# Editing a minibinder against a Streptomyces zinc ribbon domain-containing protein

The target was a zinc ribbon domain-containing protein from Streptomyces.

Target sequence: MLTCPACHKALPGLPAHCYACHADLTPLRHLRALADHHFNQAVRAARARHWATASEHLARTLLLNPTDTEAQTLLTKVRHHQHLADRTPRQRRGRERGRGRGLSRRMRSRS

Starting binder sequence: NSSEELRRRVRRFLRGVKEMAKSPRLARGIILLALEVAEIFEASKSEAQREGGRMIRRFVEENLPEKLRKVRAEAQ

Structure prediction before any mutation:
């Protein structure tokens, strides 16, 4: 959840100006775009089964947007896959619930 | 004091950067991210936001100097 740095109101979207105090939110919009970029790269990496790369991008996503629940969920899944690959081969199932839906649920404006 | 609030947010961000930079695997990407955020804020029309960006850049230079040096060497 994003909050305005000037007045602390919750920001349900990310307009150019805060609806409550009219603070310029352009840097926050840039940060959100940057977070979304890393989220999309994480999804791409996870689809390619590059789990370490995916987790690196998600760490950046969450640093920029700590309340992003989709990113938190994806990171948990990515870490789980890393553990399955290292811990025991017999637990490796390839249950890719996120292979299209869960991993890219954000539907970030890729266009 | 909106400048004070921005400084508080910047400090929280930098705390996260420092924690993540402890991981050798994450350090390069986190430093690059921090420098990109600094650049975004330093380009702002708001002096308070520009100061926030300079805080970020200075923090990386002062607290993560060896890792920053490695990042810059790889970019050459």
């Amino acid at each position: 959840m994003l909050t305005c740095p000037a007045c602390h109101k919750a920001l349900p979207g990310l307009p150019a100006h805060c609806y409550a105090c009219h603070a310029d939110l352009t840097p926050l919009r840039h940060l959100r775009a940057l977070a979304d970029h890393h989220f999309n790269q994480a999804v791409r990496a996870a689809r390619a089964r590059h789990w370490a790369t995916a987790s690196e991008h998600l760490a950046r996503t969450l640093l920029l947007n700590p309340t992003d629940t989709e990113a938190q969920t994806l990171l948990t899944k990515v870490r789980h896959h890393q553990h399955l690959a290292d811990r025991t081969p017999r637990q490796r199932r390839g249950r890719e619930r996120g292979r299209g839906r869960g991993l890219s649920r954000r539907m970030r404006s890729r266009s | 004091n909106s400048s004070e609030e921005l400084r508080r947010r910047v400090r929280r961000f930098l705390r996260g950067v420092k924690e993540m930079a402890k991981s050798p695997r994450l350090a390069r990407g986190i430093i690059l991210l921090a420098l990109e955020v600094a650049e975004i804020f330093e380009a702002s029309k708001s002096e308070a936001q520009r100061e926030g960006g300079r805080m970020i850049r200075r923090f990386v230079e002062e607290n993560l100097p060896e890792k920053l040096r490695k990042v810059r060497a790889e970019a050459q």

All structures and binding effects here were predicted rather than measured, and could be mistaken.

## Step 1: p.Phe13Leu and p.Leu26Ile

Binder Phe13, in helix 1, packed on target Leu63, and binder Leu26, in helix 2, on target Glu56. The bottom line was much poorer predicted binding. No reliable pose emerged. Both edits kept hydrophobic character, so the loss may have reflected shape: a missing ring, a shifted branch point, or both.

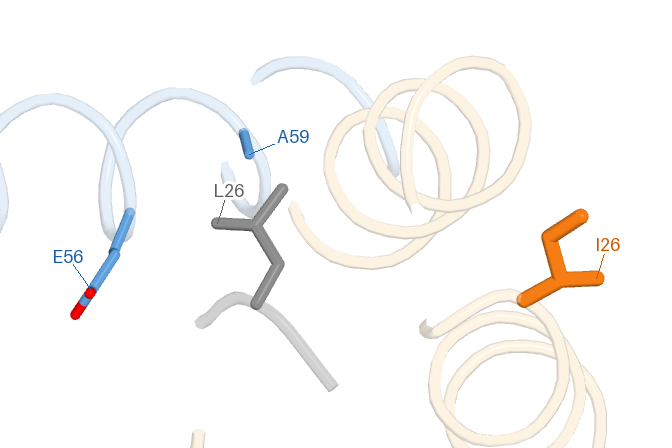
p.Leu26Ile overlaid on the earlier pose near target Glu56 and Ala59, with the old side chain gray, the new one orange and target residues blue. Dashes in these pictures mark polar contacts in a single prediction; only those that persist from model to model count as bonds in the text.

## Step 2: p.Glu5Ile and p.Gly29Tyr

Binder Glu5, in helix 1, hydrogen-bonded to and packed on target His8, while binder Gly29, in helix 2, grazed target Arg60. The outcome was a predicted loss of binding. The complex could not be modelled confidently. Isoleucine's side chain cannot hydrogen-bond, and tyrosine may have crowded the space glycine left open.

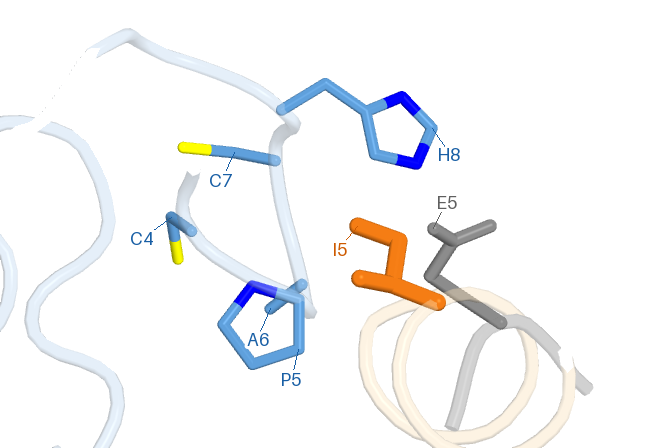
p.Glu5Ile overlaid on the earlier pose near target Pro5 and His8.

## Step 3: p.Ser2Gly and p.Ile40Arg

Binder Ser2, at the start of helix 1, rested on target Ala6, and binder Ile40, in helix 2, on target Pro27 and His30. When these edits entered the best design so far, modelled binding weakened. The pose was uncertain. Glycine may have loosened the helix, or charged arginine may have suited the largely nonpolar patch poorly.

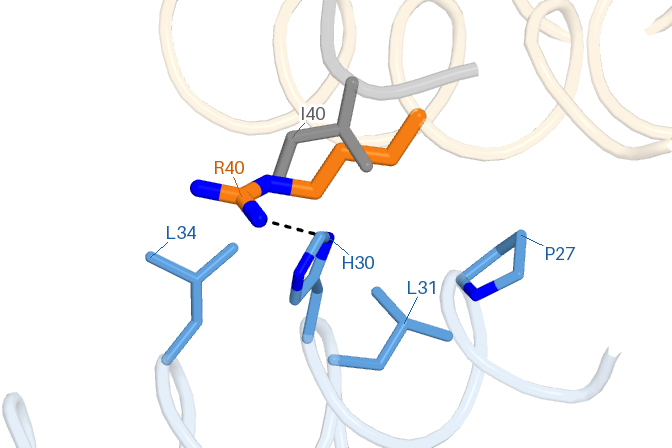
p.Ile40Arg near target Pro27, His30, Leu31 and Leu34.

## Step 4: p.Ile30Gln and p.Phe41Ala

In helix 2, binder Ile30 brushed target Arg60 and Leu63, and binder Phe41 packed on target Pro27 and Leu31. By the model's reckoning, this variant was a much weaker binder. It had no dependable placement on the target. Both edits removed hydrophobic surface, which could have undermined the interface or the binder's own core.

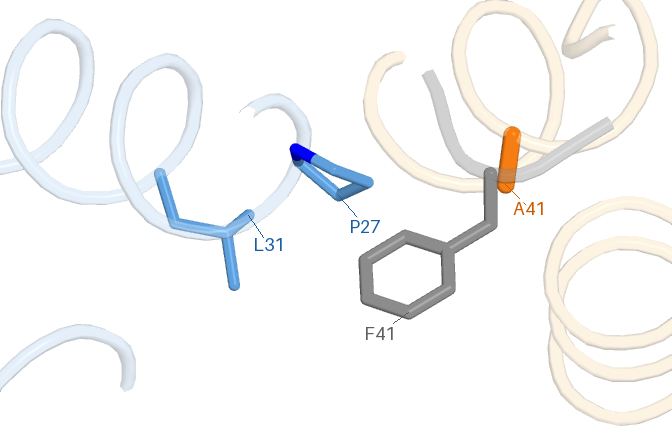
p.Phe41Ala overlaid on the earlier pose near target Pro27 and Leu31.

## Step 5: p.Arg9Ile and p.Arg25Gln

Binder Arg9, in helix 1, lightly touched target Thr3 and Pro5. Binder Arg25, in a loop, packed on target Glu56 and formed a salt bridge with it. The bottom line was poorer predicted binding. No trustworthy pose was found. Neutral glutamine cannot form that salt bridge, though the shorter reach of Ile9 may also have mattered.

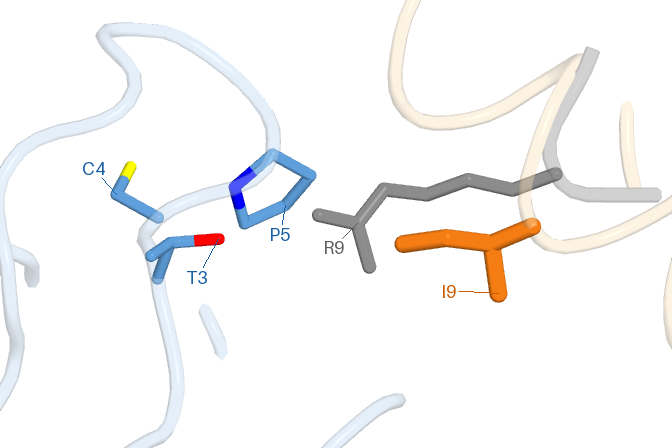
p.Arg9Ile near target Thr3, Cys4 and Pro5.

## Step 6: p.Glu36Tyr and p.Ile40Gln

Along helix 2, binder Glu36 lay against target Leu34, and binder Ile40 against target Pro27 and His30. The outcome was a computed loss of binding. The new contacts could not be assigned with confidence. As in step 3, position 40 had become polar, but the added ring at position 36 was another possible cause.

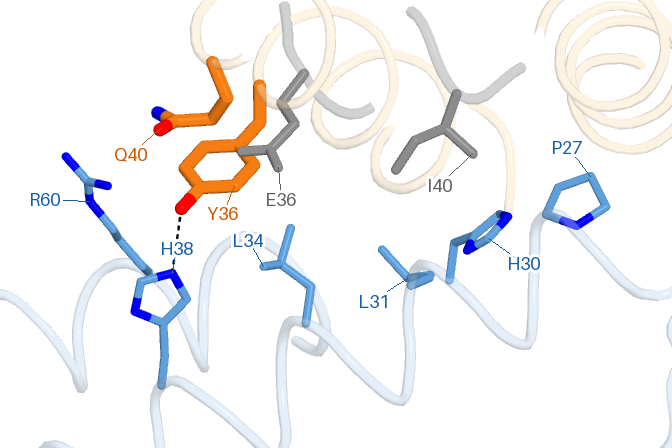
p.Glu36Tyr and p.Ile40Gln near target Pro27, His30, Leu34 and His38.

## Step 7: p.Phe13Tyr

This edit added a hydroxyl to binder Phe13, the ring packed on target Leu63. With it in the best design so far, predicted binding weakened sharply. No convincing pose remained. Because the edit stood alone, it showed that aromatic character was not enough here; the site probably lacked room or a polar partner for the hydroxyl.

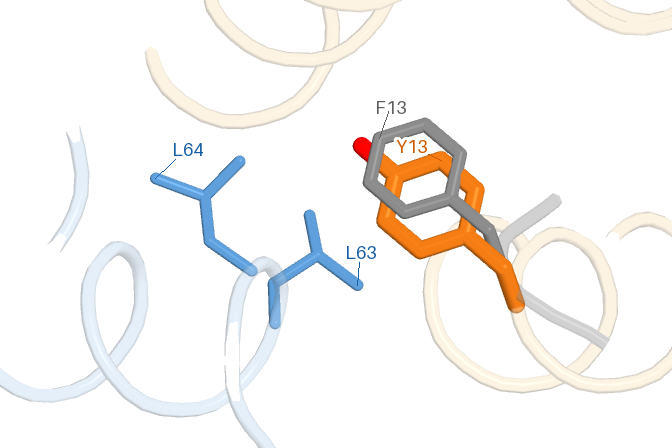
p.Phe13Tyr near target Leu63 and Leu64.

## Step 8: p.Glu5Ser and p.Gln49Tyr

Binder Glu5 packed on and hydrogen-bonded to target His8, and binder Gln49, in helix 3, touched target Pro27. By the model's reckoning, this variant was a much stronger binder, and it became the best design so far. Ser5 held no steady contact, while Tyr49 covered both target Pro27 and Leu28. A broad ring suits such nonpolar side chains and plausibly explained the gain, although the paired edits left that unproven.

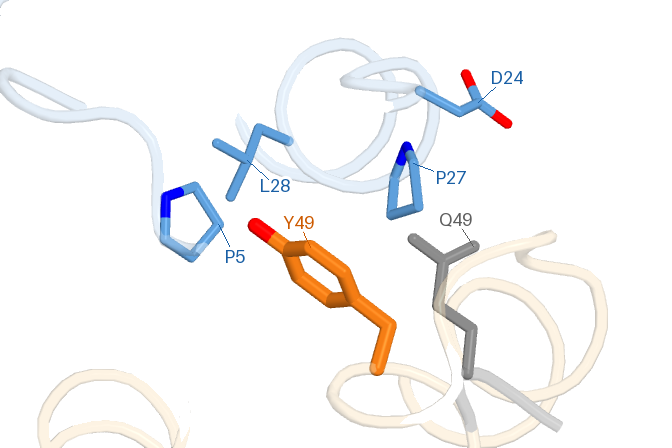
p.Gln49Tyr near target Asp24, Pro27 and Leu28.

## Step 9: p.Arg15Glu and p.Tyr49Gln

Binder Arg15, in helix 1, had no lasting target contact, whereas binder Tyr49 lay on target Pro27 and Leu28. The bottom line was much poorer predicted binding. Gln49 kept target Pro27 and hydrogen-bonded to the backbone of target Asp24, but lost Leu28. Glu15 made no steady contact either. This suggested that ring packing outweighed the hydrogen bond, though the charge reversal could have acted indirectly.

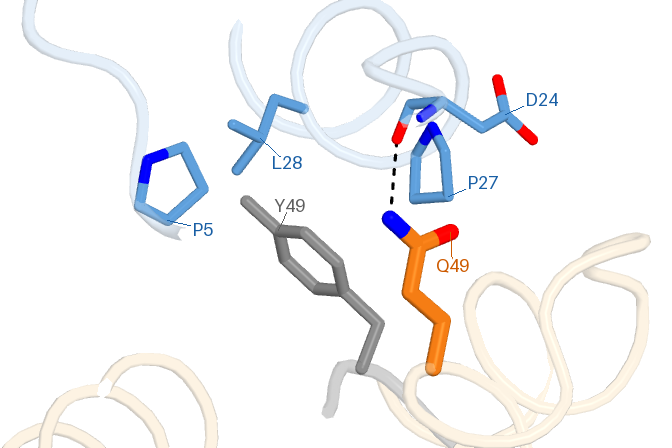
p.Tyr49Gln near target Asp24, Pro27 and Leu28.

## Step 10: p.Ser2Gln and p.Gly16Asp

In helix 1, binder Ser2 packed on target Ala6, and binder Gly16 skimmed target Leu63. The outcome was a predicted gain in binding, and both edits were carried forward. Gln2 still packed on target Ala6 and Asp16 still only skimmed target Leu63, so the contacts did not explain the gain. Replacing a flexible glycine may have steadied the helix.

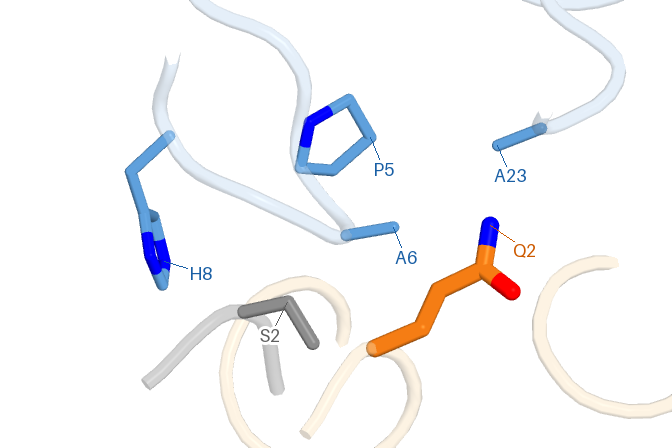
p.Ser2Gln near target Pro5, Ala6 and His8.

## Step 11: p.Phe13Thr and p.Glu36Gln

Binder Phe13 sat on target Leu63, and binder Glu36 on target Leu34. When these edits entered the best design so far, modelled binding fell steeply. Both new residues kept those partners, but the pose shifted: binder Arg25, Leu26 and Tyr49 lost their packing on target Glu56, Ala59 and Leu28, respectively. Threonine may have been too small and polar to hold the arrangement, though its effect was not isolated.

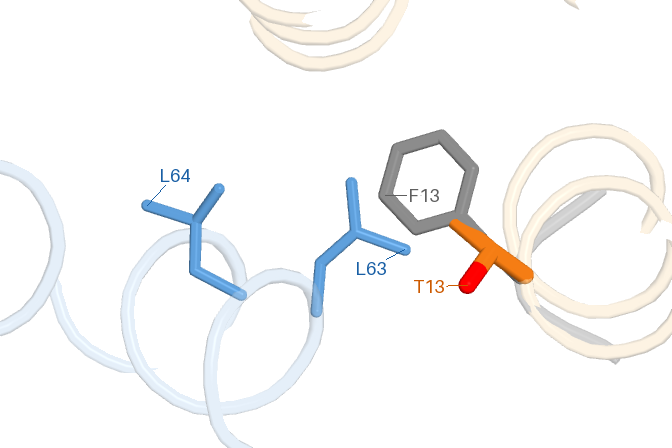
p.Phe13Thr near target Leu63 and Leu64.

## Step 12: p.Phe13Val and p.Ile40Met

Binder Phe13 packed on target Leu63, and binder Ile40 on target Pro27 and His30. By the model's reckoning, this variant was a far weaker binder. Its placement was unreliable. Both replacements were hydrophobic, again pointing to fit: valine fills less space than phenylalanine, and methionine is more flexible than isoleucine.

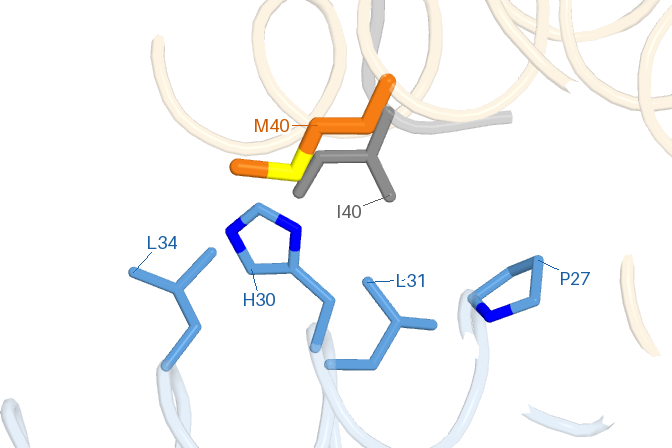
p.Ile40Met overlaid on the earlier pose near target Pro27, His30, Leu31 and Leu34.

## Step 13: p.Ser5Glu

In the best design so far, binder Ser5 now packed on target Pro5 and hydrogen-bonded to its backbone. The bottom line was improved predicted binding, and the edit was kept. Glu5 packed on target Pro5 and His8, while binder Arg9 gained a hydrogen bond to target Thr3 and packing on target Pro5. The longer, acidic side chain may have helped position Arg9, one helical turn away. This reversal also pointed to Tyr49 as the source of the gain in step 8.

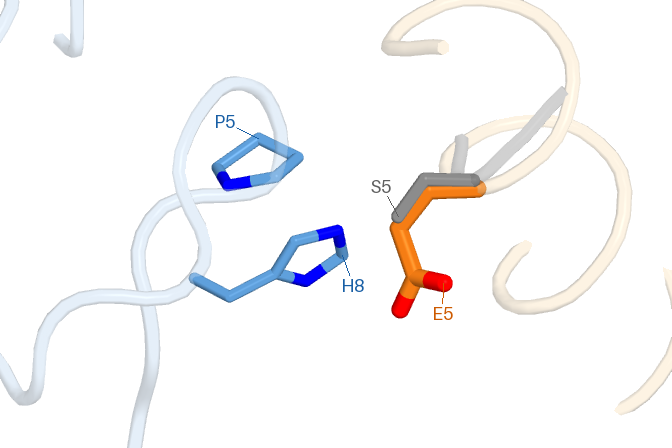
p.Ser5Glu near target Pro5 and His8.

## Step 14: p.Asp16Phe and p.Leu33Gln

Binder Asp16 grazed target Leu63, and binder Leu33, in helix 2, packed on target Arg60 and Leu64. The outcome was a large predicted loss of binding. The pose moved, Gln33 only brushed target Leu34 and His38, and binder Tyr49 lost target Leu28. Phe16 added no firm contact. Losing leucine's close nonpolar fit was a plausible cause, though the two edits were not separated.

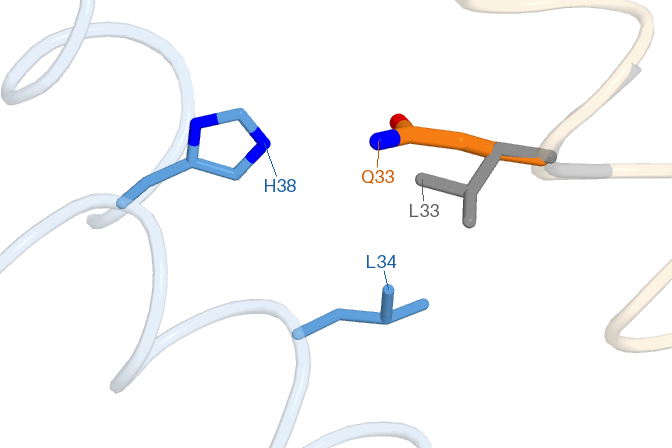
p.Leu33Gln near target Leu34 and His38, with the old binder overlaid on the new pose.

## Step 15: p.Gln2Ala and p.Ile30Met

Binder Gln2 by now rested on target Pro5 and Ala6, and binder Ile30 on target Leu63. With these edits in the best design so far, computed binding weakened. Ala2 kept only target Ala6, Met30 merely skimmed target Ala59, Arg60 and Leu63, and binder Leu6 lost target Pro5. Looser packing at either site could have accounted for the decline.

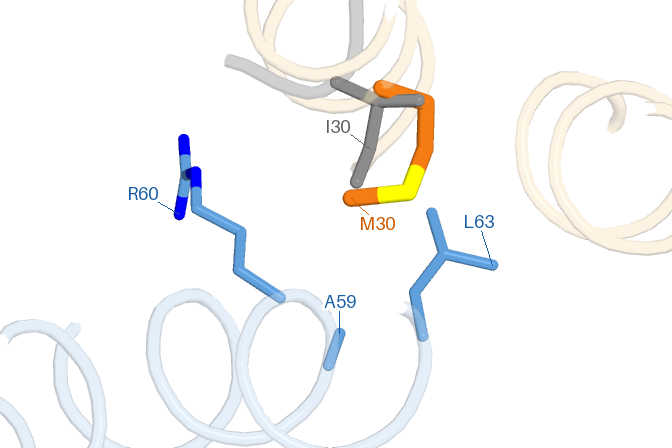
p.Ile30Met near target Ala59, Arg60 and Leu63.

## Step 16: p.Arg9Asp and p.Ile30Tyr

Binder Arg9 hydrogen-bonded to the side chain and backbone of target Thr3 and packed on target Pro5. Binder Ile30 met target Leu63. By the model's reckoning, this variant was a much weaker binder. No credible pose resulted. Aspartate lacks arginine's reach and hydrogen-bond donors, and tyrosine may have been too bulky for position 30.

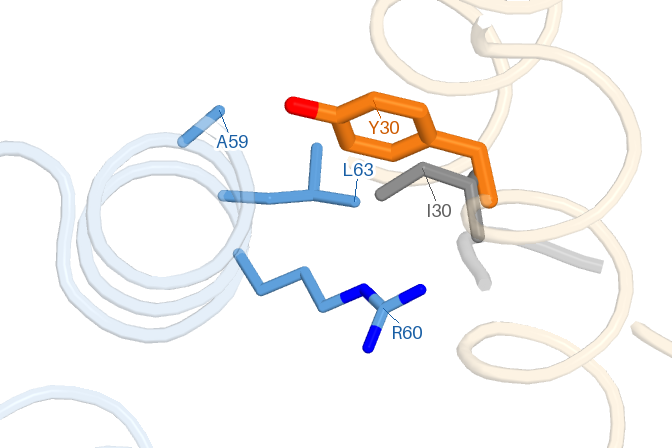
p.Ile30Tyr near target Ala59, Arg60 and Leu63.

## Step 17: p.Arg25Asp and p.Leu33Tyr

Binder Arg25 lay against target Glu56, and binder Leu33 against target Arg60 and Leu64. The bottom line was much poorer predicted binding. Asp25 had no steady contact. Yet Tyr33 packed on target Leu34, His38, Arg60, Leu63 and Leu64 and hydrogen-bonded to the Arg60 backbone. Binder Phe13 also reached target Leu64, and binder Tyr49 hydrogen-bonded to the backbone of target Asp24. Repulsion between Asp25 and target Glu56, or strain around Tyr33, may have outweighed these added contacts.

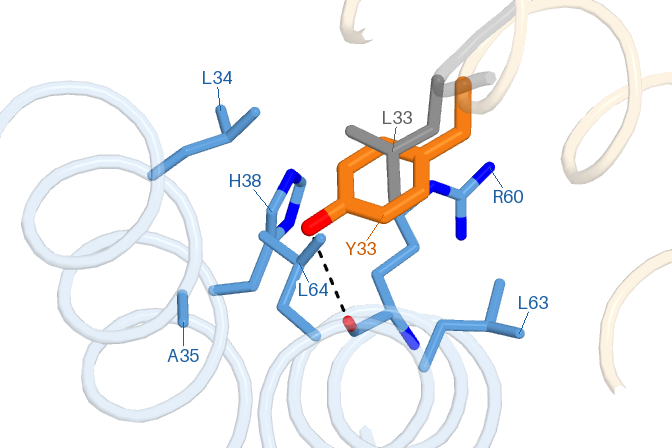
p.Leu33Tyr near target Leu34, His38, Arg60, Leu63 and Leu64.

## Step 18: p.Glu5Ala

Binder Glu5 packed on target Pro5 and His8. The outcome of shortening it was a predicted loss of binding. Ala5 hardly reached either residue, binder Leu6 lost target Pro5, and binder Arg9 lost its hydrogen bonds to target Thr3. As step 13 had suggested, glutamate seemed to support its neighbours' contacts as well as its own.

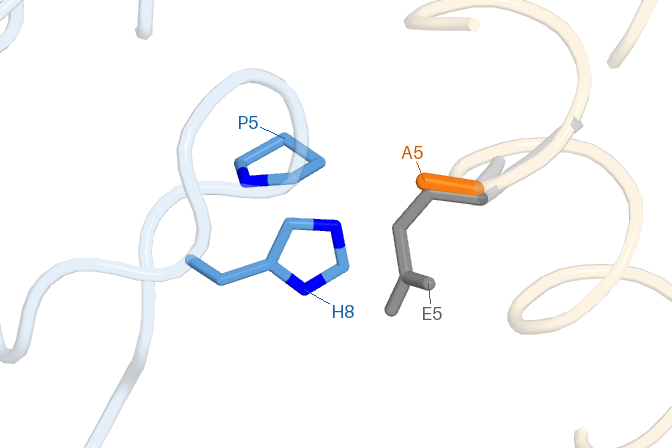
p.Glu5Ala near target Pro5 and His8.

## Step 19: p.Arg9Lys

Binder Arg9 hydrogen-bonded to target Thr3 and packed on target Pro5. When lysine replaced it in the best design so far, modelled binding weakened. Lys9 only grazed target Thr3, and binder Gln2 and Leu6 both lost target Pro5. Positive charge alone was insufficient; arginine's longer reach and broad hydrogen-bonding group probably secured this end of the helix.

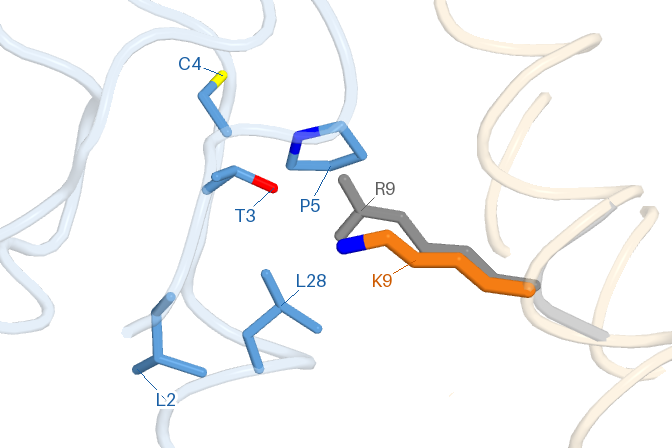
p.Arg9Lys near target Thr3, Cys4 and Pro5.

## The final design

The best design overall came from step 13 and carried p.Ser2Gln, p.Gly16Asp and p.Gln49Tyr, with Glu5 restored. It was predicted to bind far better than the starting design, through a confidently modelled interface.

Final binder sequence: NQSEELRRRVRRFLRDVKEMAKSPRLARGIILLALEVAEIFEASKSEAYREGGRMIRRFVEENLPEKLRKVRAEAQ

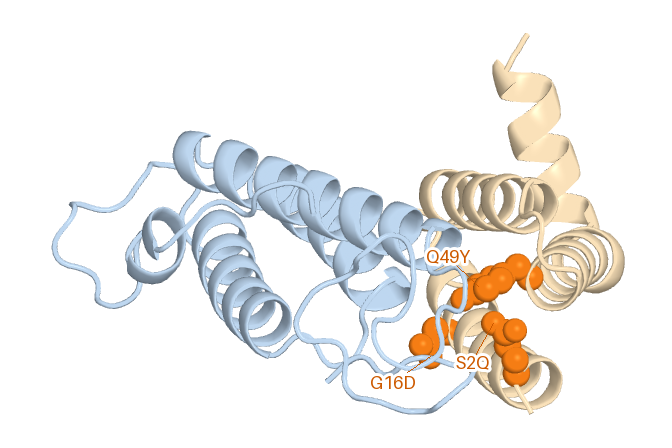
The final complex, with the target pale blue, the binder pale orange and the side chains that differ from the start as orange spheres.

## What this target wants from a binder

The predictions favored closely fitted hydrophobic side chains on the target's helices. Binder Phe13, Val17, Met20 and Ile30 gathered around target Leu63, with binder Leu33 on target Arg60 and Leu64. Binder Val37, Ile40 and Phe41 covered the patch formed by target Pro27, His30 and Leu31. Beside them, tyrosine at binder position 49 reached target Leu28 and was the likeliest source of the largest gain.

At the edges, the predictions favored long polar side chains: binder Glu5 against target Pro5 and His8, Arg9 hydrogen-bonding to target Thr3, and Arg25 beside target Glu56. Binder Gln2 and Asp16 helped as a pair.

The predictions argued against shortening binder Glu5, trading Arg9 for lysine, or adding even a hydroxyl to Phe13. Variants that replaced binder Arg25, Ile30, Leu33 or Ile40, or shrank Phe13 or Phe41, also fared worse, though always alongside a second edit. Extra bulk and extra contacts did not by themselves bring better predicted binding.